Substitutions in a minibinder against a Rhizoctonia solani protein

The target is an inhibitor I9 domain-containing protein from Rhizoctonia solani.

Target sequence: MTVTAKRYIFTFKDGTKEDSDAAKKAREFIKSQGGKIVHDYGETGFSAEVPINQVNITSCFASNDLADAVEAVEEDGVVTTQ

Starting binder sequence: SLHLNYDLNNLSPDEAYRAVDEMRAMANRLTPSKAEELLALIREYLHAVAGMEDEEVAEEAQQRLMPVYKSVLNFRAAQ

Co-folded model of the target and the binder:
């Protein structure tokens, strides 16, 4: 078993609209890092899988692309190969 | 230890909503150690309901639960 990605839950700041520019920027940032949106929680957040060879998401969530919409990020699991 | 008395892989709509209400009640009685347990339970629940056949119930349950999840995150951050 080899870990290839980590799964995260991202929570949006209160009042963030699902289709806002800030929420779109957050999702696009994750995709730019090679991530894949796994579940959409609407205006409250989303979950995503991000390859482990990319930037450390928990230490980078304060970046401008996430900071406008995201108030917290938590690891929720890992993705492995067989 | 904190746990739910439901089969998370086979929730009825009523059970899905009751589980959220139960986790909300747990959030009203937190200690620092229980906060970590509740966060883990909430994450397990969110993962499980994403697989429910009734997508509308799953989405509603997730939307109801996320404010609870945020409140527990805030409690933990204040410790």

All structures and binding effects here are computed predictions, not laboratory measurements.

Trial 1. Rank R76Y, in binder helix 3, against the reference (the best design so far, initially the starting sequence): which binds more strongly?

Result: The reference is predicted to bind more strongly. Binder R76 forms a salt bridge with target E74, which uncharged tyrosine cannot reproduce. That loss is a plausible cause, though the variant cannot be placed reliably on the target.

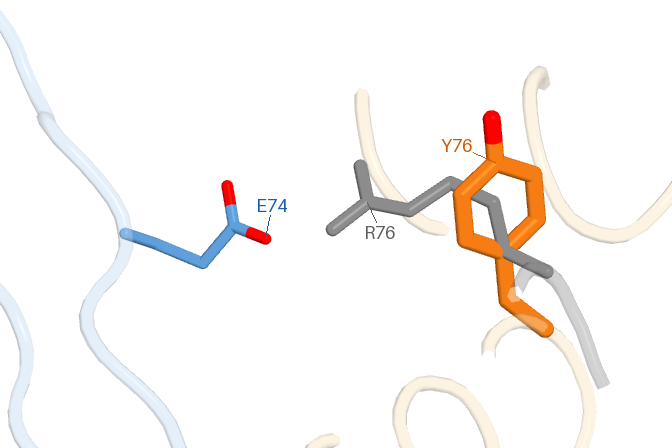
R76Y is shown with the old side chain in gray, the new one in orange and target E74 in blue. Here and below, any dashes link polar atoms that lie close in one sampled model; the text goes by what most predictions agree on, which may be fewer bonds.

Trial 2. Does R76H undermine what the reference already does well?

Result: Yes, it undermines predicted binding. The variant's position is again uncertain. Histidine is shorter than arginine and mostly neutral, so it probably makes a poor partner for target E74.

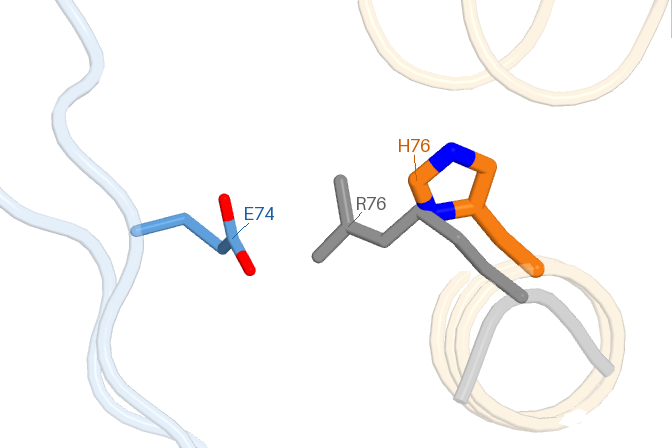
R76H is shown beside target E74.

Trial 3. Does H47L/M66I, in helices 2 and 3, improve recognition of the target?

Result: No, predicted recognition worsens. In the reference, binder H47 rests against target R7, and binder M66 against target Y41 and T44. Losing histidine's polarity or methionine's flexibility could hurt, but no dependable binding arrangement emerges and the effects cannot be separated.

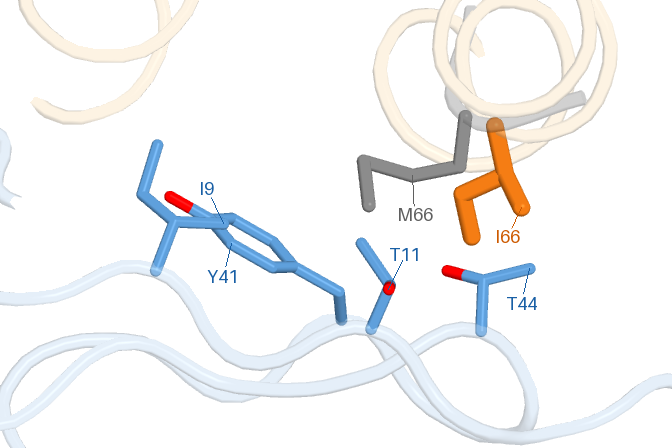
M66I is overlaid on the reference pose near target I9, T11, Y41 and T44.

Trial 4. Rank H47E/Y69L, also in helices 2 and 3, against the reference: which binds more strongly?

Result: The prediction favors the reference. The substitutions replace the binder rings touching target R7 (H47) and target I9 and T11 (Y69). The new contacts are uncertain, and neither substitution can be blamed alone.

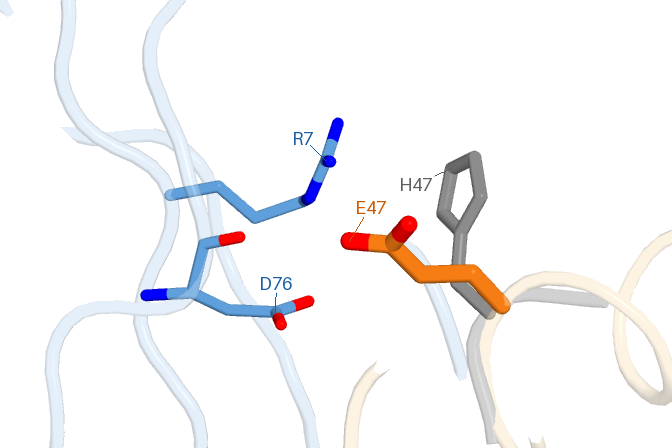
H47E is overlaid on the reference pose near target R7 and D76.

Trial 5. Does D14T, in binder helix 1, undermine the reference?

Result: No, it keeps pace in the prediction, but is not adopted. Neither side chain touches the target consistently, which may be why removing this charge matters little.

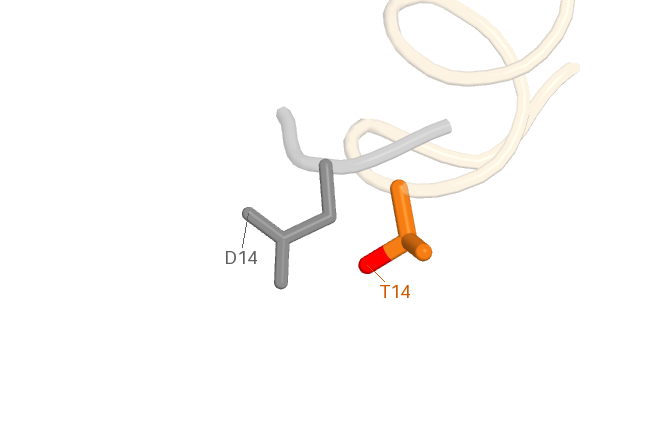
Binder D14T is shown with no target residue close enough to draw.

Trial 6. Does L73F, in helix 3, confer improved recognition?

Result: No, modelled recognition worsens. Binder L73 lies against target E74. A larger, rigid ring may fit poorly there, although the variant's placement is too uncertain to show a clash.

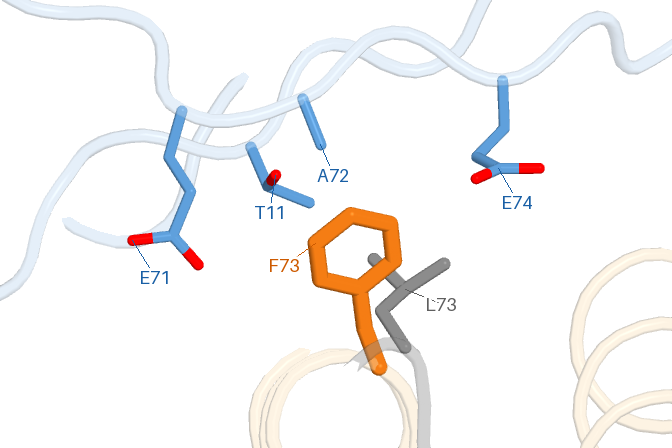
L73F is shown with target T11, E71, A72 and E74.

Trial 7. Which binds more strongly, the reference or R43K/Q63R, in helices 2 and 3?

Result: The variant is predicted to be stronger and becomes the reference. Binder R43 lay against target I9 and D76; lysine instead forms a salt bridge with target E74 and a hydrogen bond to the E75 backbone. Binder Q63 grazed target Y41, whereas R63 has no consistent partner, and binder Y69 loses contact with target T11. The lysine's polar bonds suggest an explanation, but this trial does not isolate them.

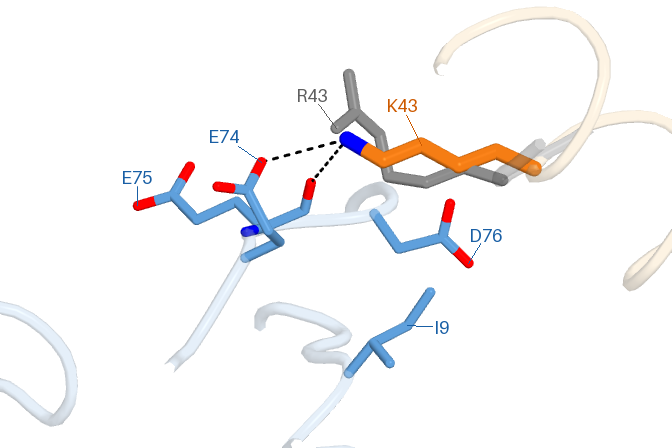
R43K is shown with target I9, E74, E75 and D76.

Trial 8. Does Y69L on its own undermine the new reference?

Result: No, it builds on its predicted binding and is kept. Leucine preserves the hydrophobic contact with target I9, and binder L39 now reaches target E74, perhaps because the smaller side chain lets the helices settle closer. The loss in trial 4 may therefore reflect H47E or the different surrounding sequence.

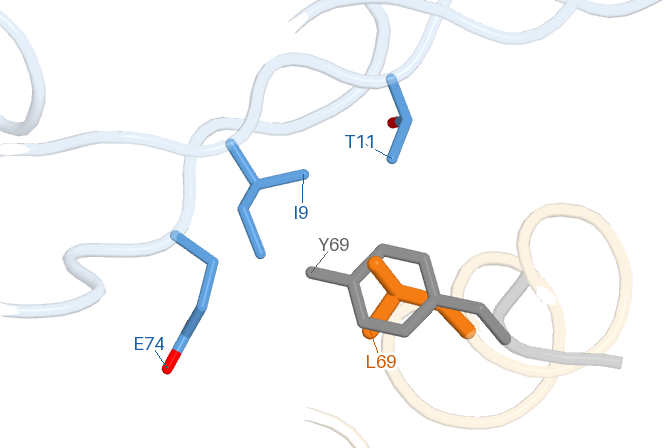
Y69L is shown with target I9, T11 and E74.

Trial 9. Does P67K, in helix 3, improve recognition?

Result: Yes, predicted recognition improves, and P67K is carried forward. Proline had no stable target contact, and lysine only brushes target T44. However, binder L46 now meets target Y41, and binder M66 reaches target I9. Proline disrupts helical hydrogen bonding, so its removal may help the binder seat these side chains.

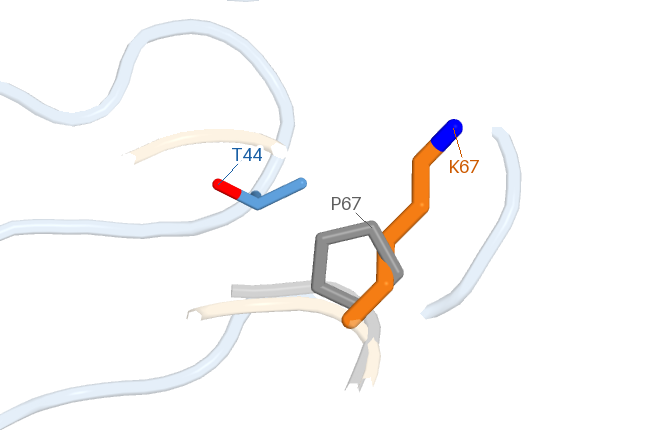
P67K is shown beside target T44.

Trial 10. Rank L46K, in helix 2, against the reference: which binds more strongly?

Result: The reference is predicted to be far stronger. Binder L46 offers a nonpolar surface to the ring of target Y41. The variant finds no convincing placement, possibly because burying a charge there is costly.

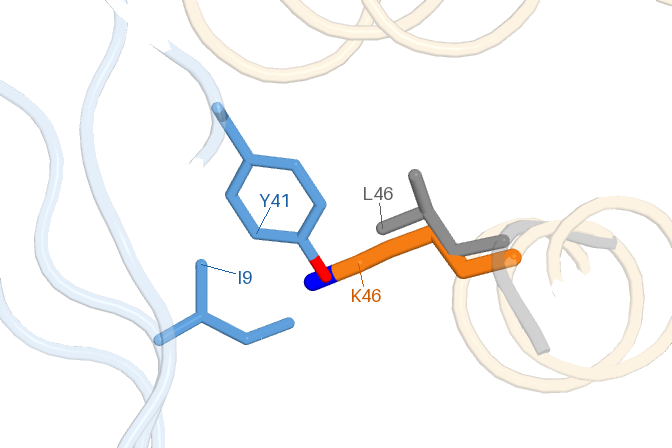
L46K is overlaid on the reference pose near target I9 and Y41.

Trial 11. Does M66F/R76N, in helix 3, undermine what the reference does well?

Result: Yes, predicted binding suffers greatly. Phenylalanine keeps methionine's contacts with target I9, Y41 and T44 and adds T11 and G45. Yet asparagine gives up the salt bridge to target E74, and binder L46 leaves target Y41. The lost bridge echoes the earlier R76 trials, but the bulky ring may also contribute.

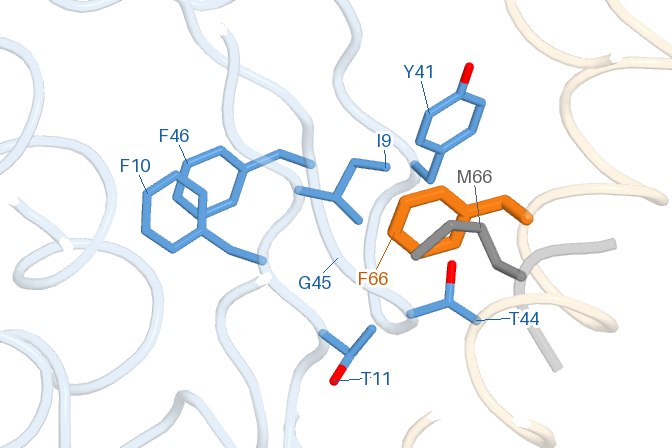
M66F is shown with target residues including I9, T11, Y41, T44 and G45.

Trial 12. Does Q62Y, in helix 3, confer improved recognition?

Result: No, computed recognition worsens sharply. Tyrosine retains glutamine's contact with target Y41 and reaches target H39, but binder L46 loses its hold on Y41. The added ring may displace more useful packing.

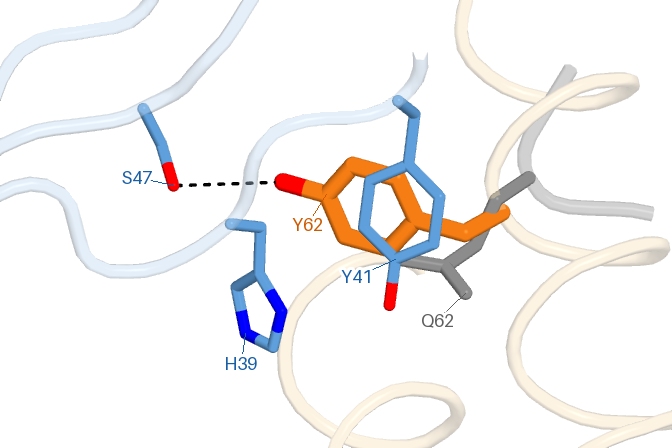
Q62Y is shown with target H39, Y41 and S47.

Trial 13. Which binds more strongly, the reference or K70N, in helix 3?

Result: The reference does, by a wide predicted margin. Binder K70 lies along target T11, donates a hydrogen bond to the F12 backbone and forms salt bridges with target D14 and E71. Short, neutral asparagine probably cannot span this site, and the variant has no reliable bound position.

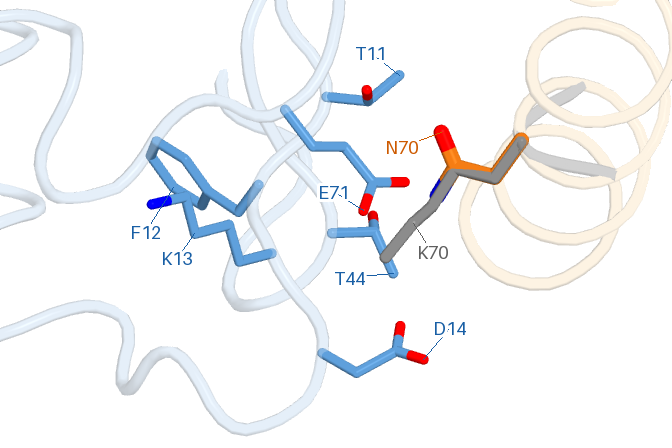
K70N is overlaid on the reference pose near target T11, F12, D14 and E71.

Trial 14. Does K43R, restoring the original helix 2 residue, undermine the reference?

Result: Yes, it severely undermines predicted binding. Arginine forms salt bridges with target E74 and D76, but lacks lysine's packing against E74 and its hydrogen bond to the E75 backbone. With position 43 now isolated, lysine's shape appears to matter beyond its charge.

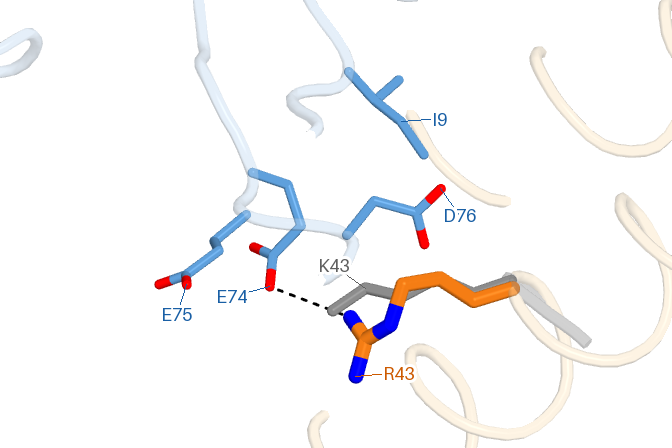
K43R is shown with target I9, E74, E75 and D76.

Trial 15. Does K70Y improve recognition of the target?

Result: No, predicted recognition worsens. Tyrosine leans on target E71, giving up lysine's salt bridges, backbone hydrogen bond and contact with target T11. Binder M66 gains contact with target T11 and G45, apparently without making up the loss.

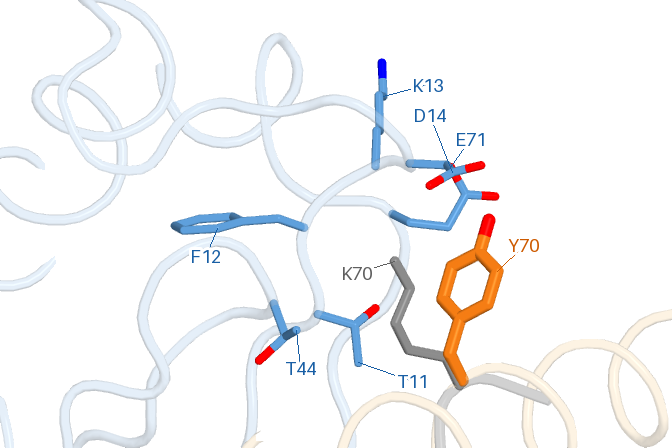
K70Y is shown with target T11, F12, D14 and E71.

Trial 16. Rank H47N, in helix 2, against the reference: which binds more strongly?

Result: The reference is expected to bind far more strongly. Binder H47 by now forms a hydrogen bond with target D76. Asparagine is also polar but may lack the reach or geometry, though the modelled complex is too uncertain to confirm this.

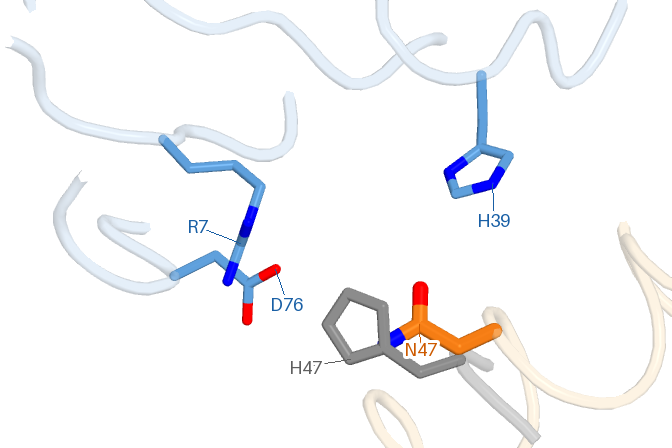
H47N is shown with target R7, H39 and D76.

Trial 17. Does L39H, in binder helix 2, undermine the reference?

Result: Yes, predicted binding falls steeply. Binder L39 sits against target E74, which also pairs with binder K43 and R76. A rigid polar ring might disturb this cluster, but the variant yields no trustworthy contacts to examine.

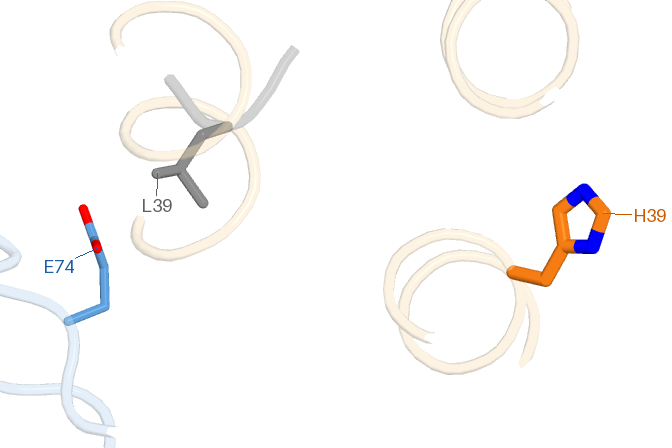
Binder L39H is overlaid on the reference pose beside target E74.

Trial 18. Does N74R, in binder helix 3, confer improved recognition?

Result: Yes, predicted recognition improves, and the variant becomes the reference. Asparagine only skimmed target E71; arginine lies against it and forms salt bridges with target D14 and E71. Binder K70 gives up its own bridge to E71, while binder M66 gains contact with target T11. A long, positive side chain seems well suited to this acidic patch.

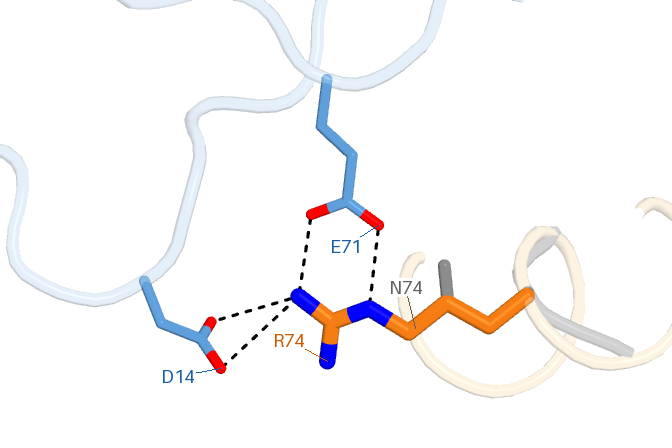
N74R is shown with target D14 and E71.

Trial 19. Which binds more strongly, the reference or K70I?

Result: Neither; they look equivalent in the prediction, and lysine stays. Isoleucine keeps the contact with target T11 but loses the bonds to target F12 and D14. Nonpolar packing on T11 may be what asparagine and tyrosine lacked, or binder R74, absent from those trials, may now supply the needed charge.

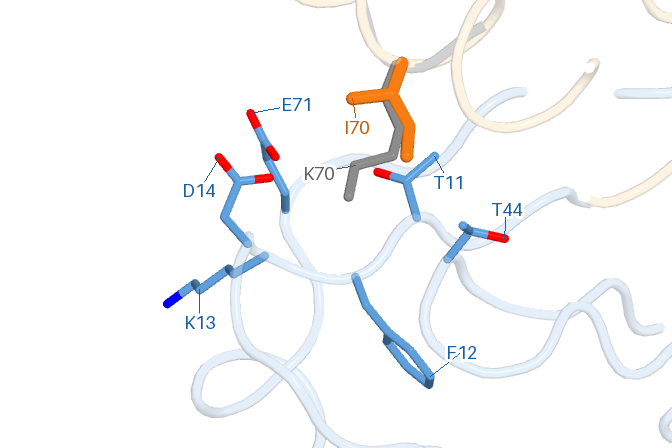
K70I is shown with target T11, F12, D14 and E71.

The best design overall carries R43K/Q63R/P67K/Y69L/N74R. It is predicted to bind far better than the starting design, with a confidently modelled interface.

Final binder sequence: SLHLNYDLNNLSPDEAYRAVDEMRAMANRLTPSKAEELLALIKEYLHAVAGMEDEEVAEEAQRRLMKVLKSVLRFRAAQ

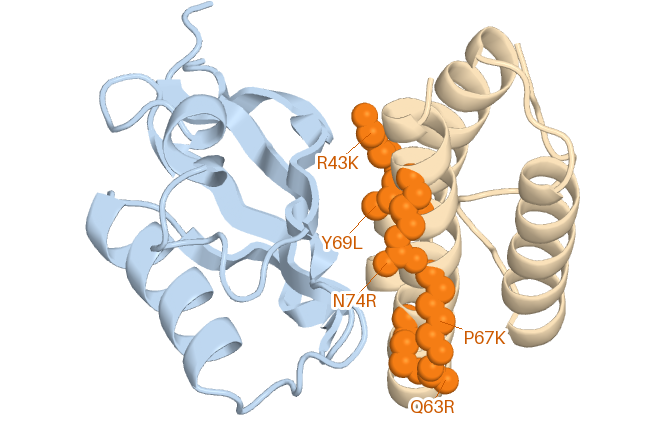
The final complex is shown with the target in pale blue, the binder in pale orange and the substituted side chains as orange spheres.

The predictions favor a binder whose helices 2 and 3 combine nonpolar packing with well-placed positive charges. Binder L46, M66 and L69 cover the target surface formed by I9, T11, Y41 and T44, with binder Q62 alongside. Binder K43 and R76 pair with target E74, binder H47 bonds to target D76, and binder R74 bridges target D14 and E71. Binder R63 also pairs with target E43, though its contribution is never isolated. Leucine is favored at binder positions 39 and 73, and lysine over proline at 67, while position 70 accepts lysine or isoleucine with R74 present.

The predictions argue against removing the charge at binder position 76, adding one at 46, exchanging lysine for arginine at 43 or replacing histidine with asparagine at 47. They also disfavor asparagine at 70 and the rings tried at 39, 62, 70 and 73, even where a ring reaches additional target residues.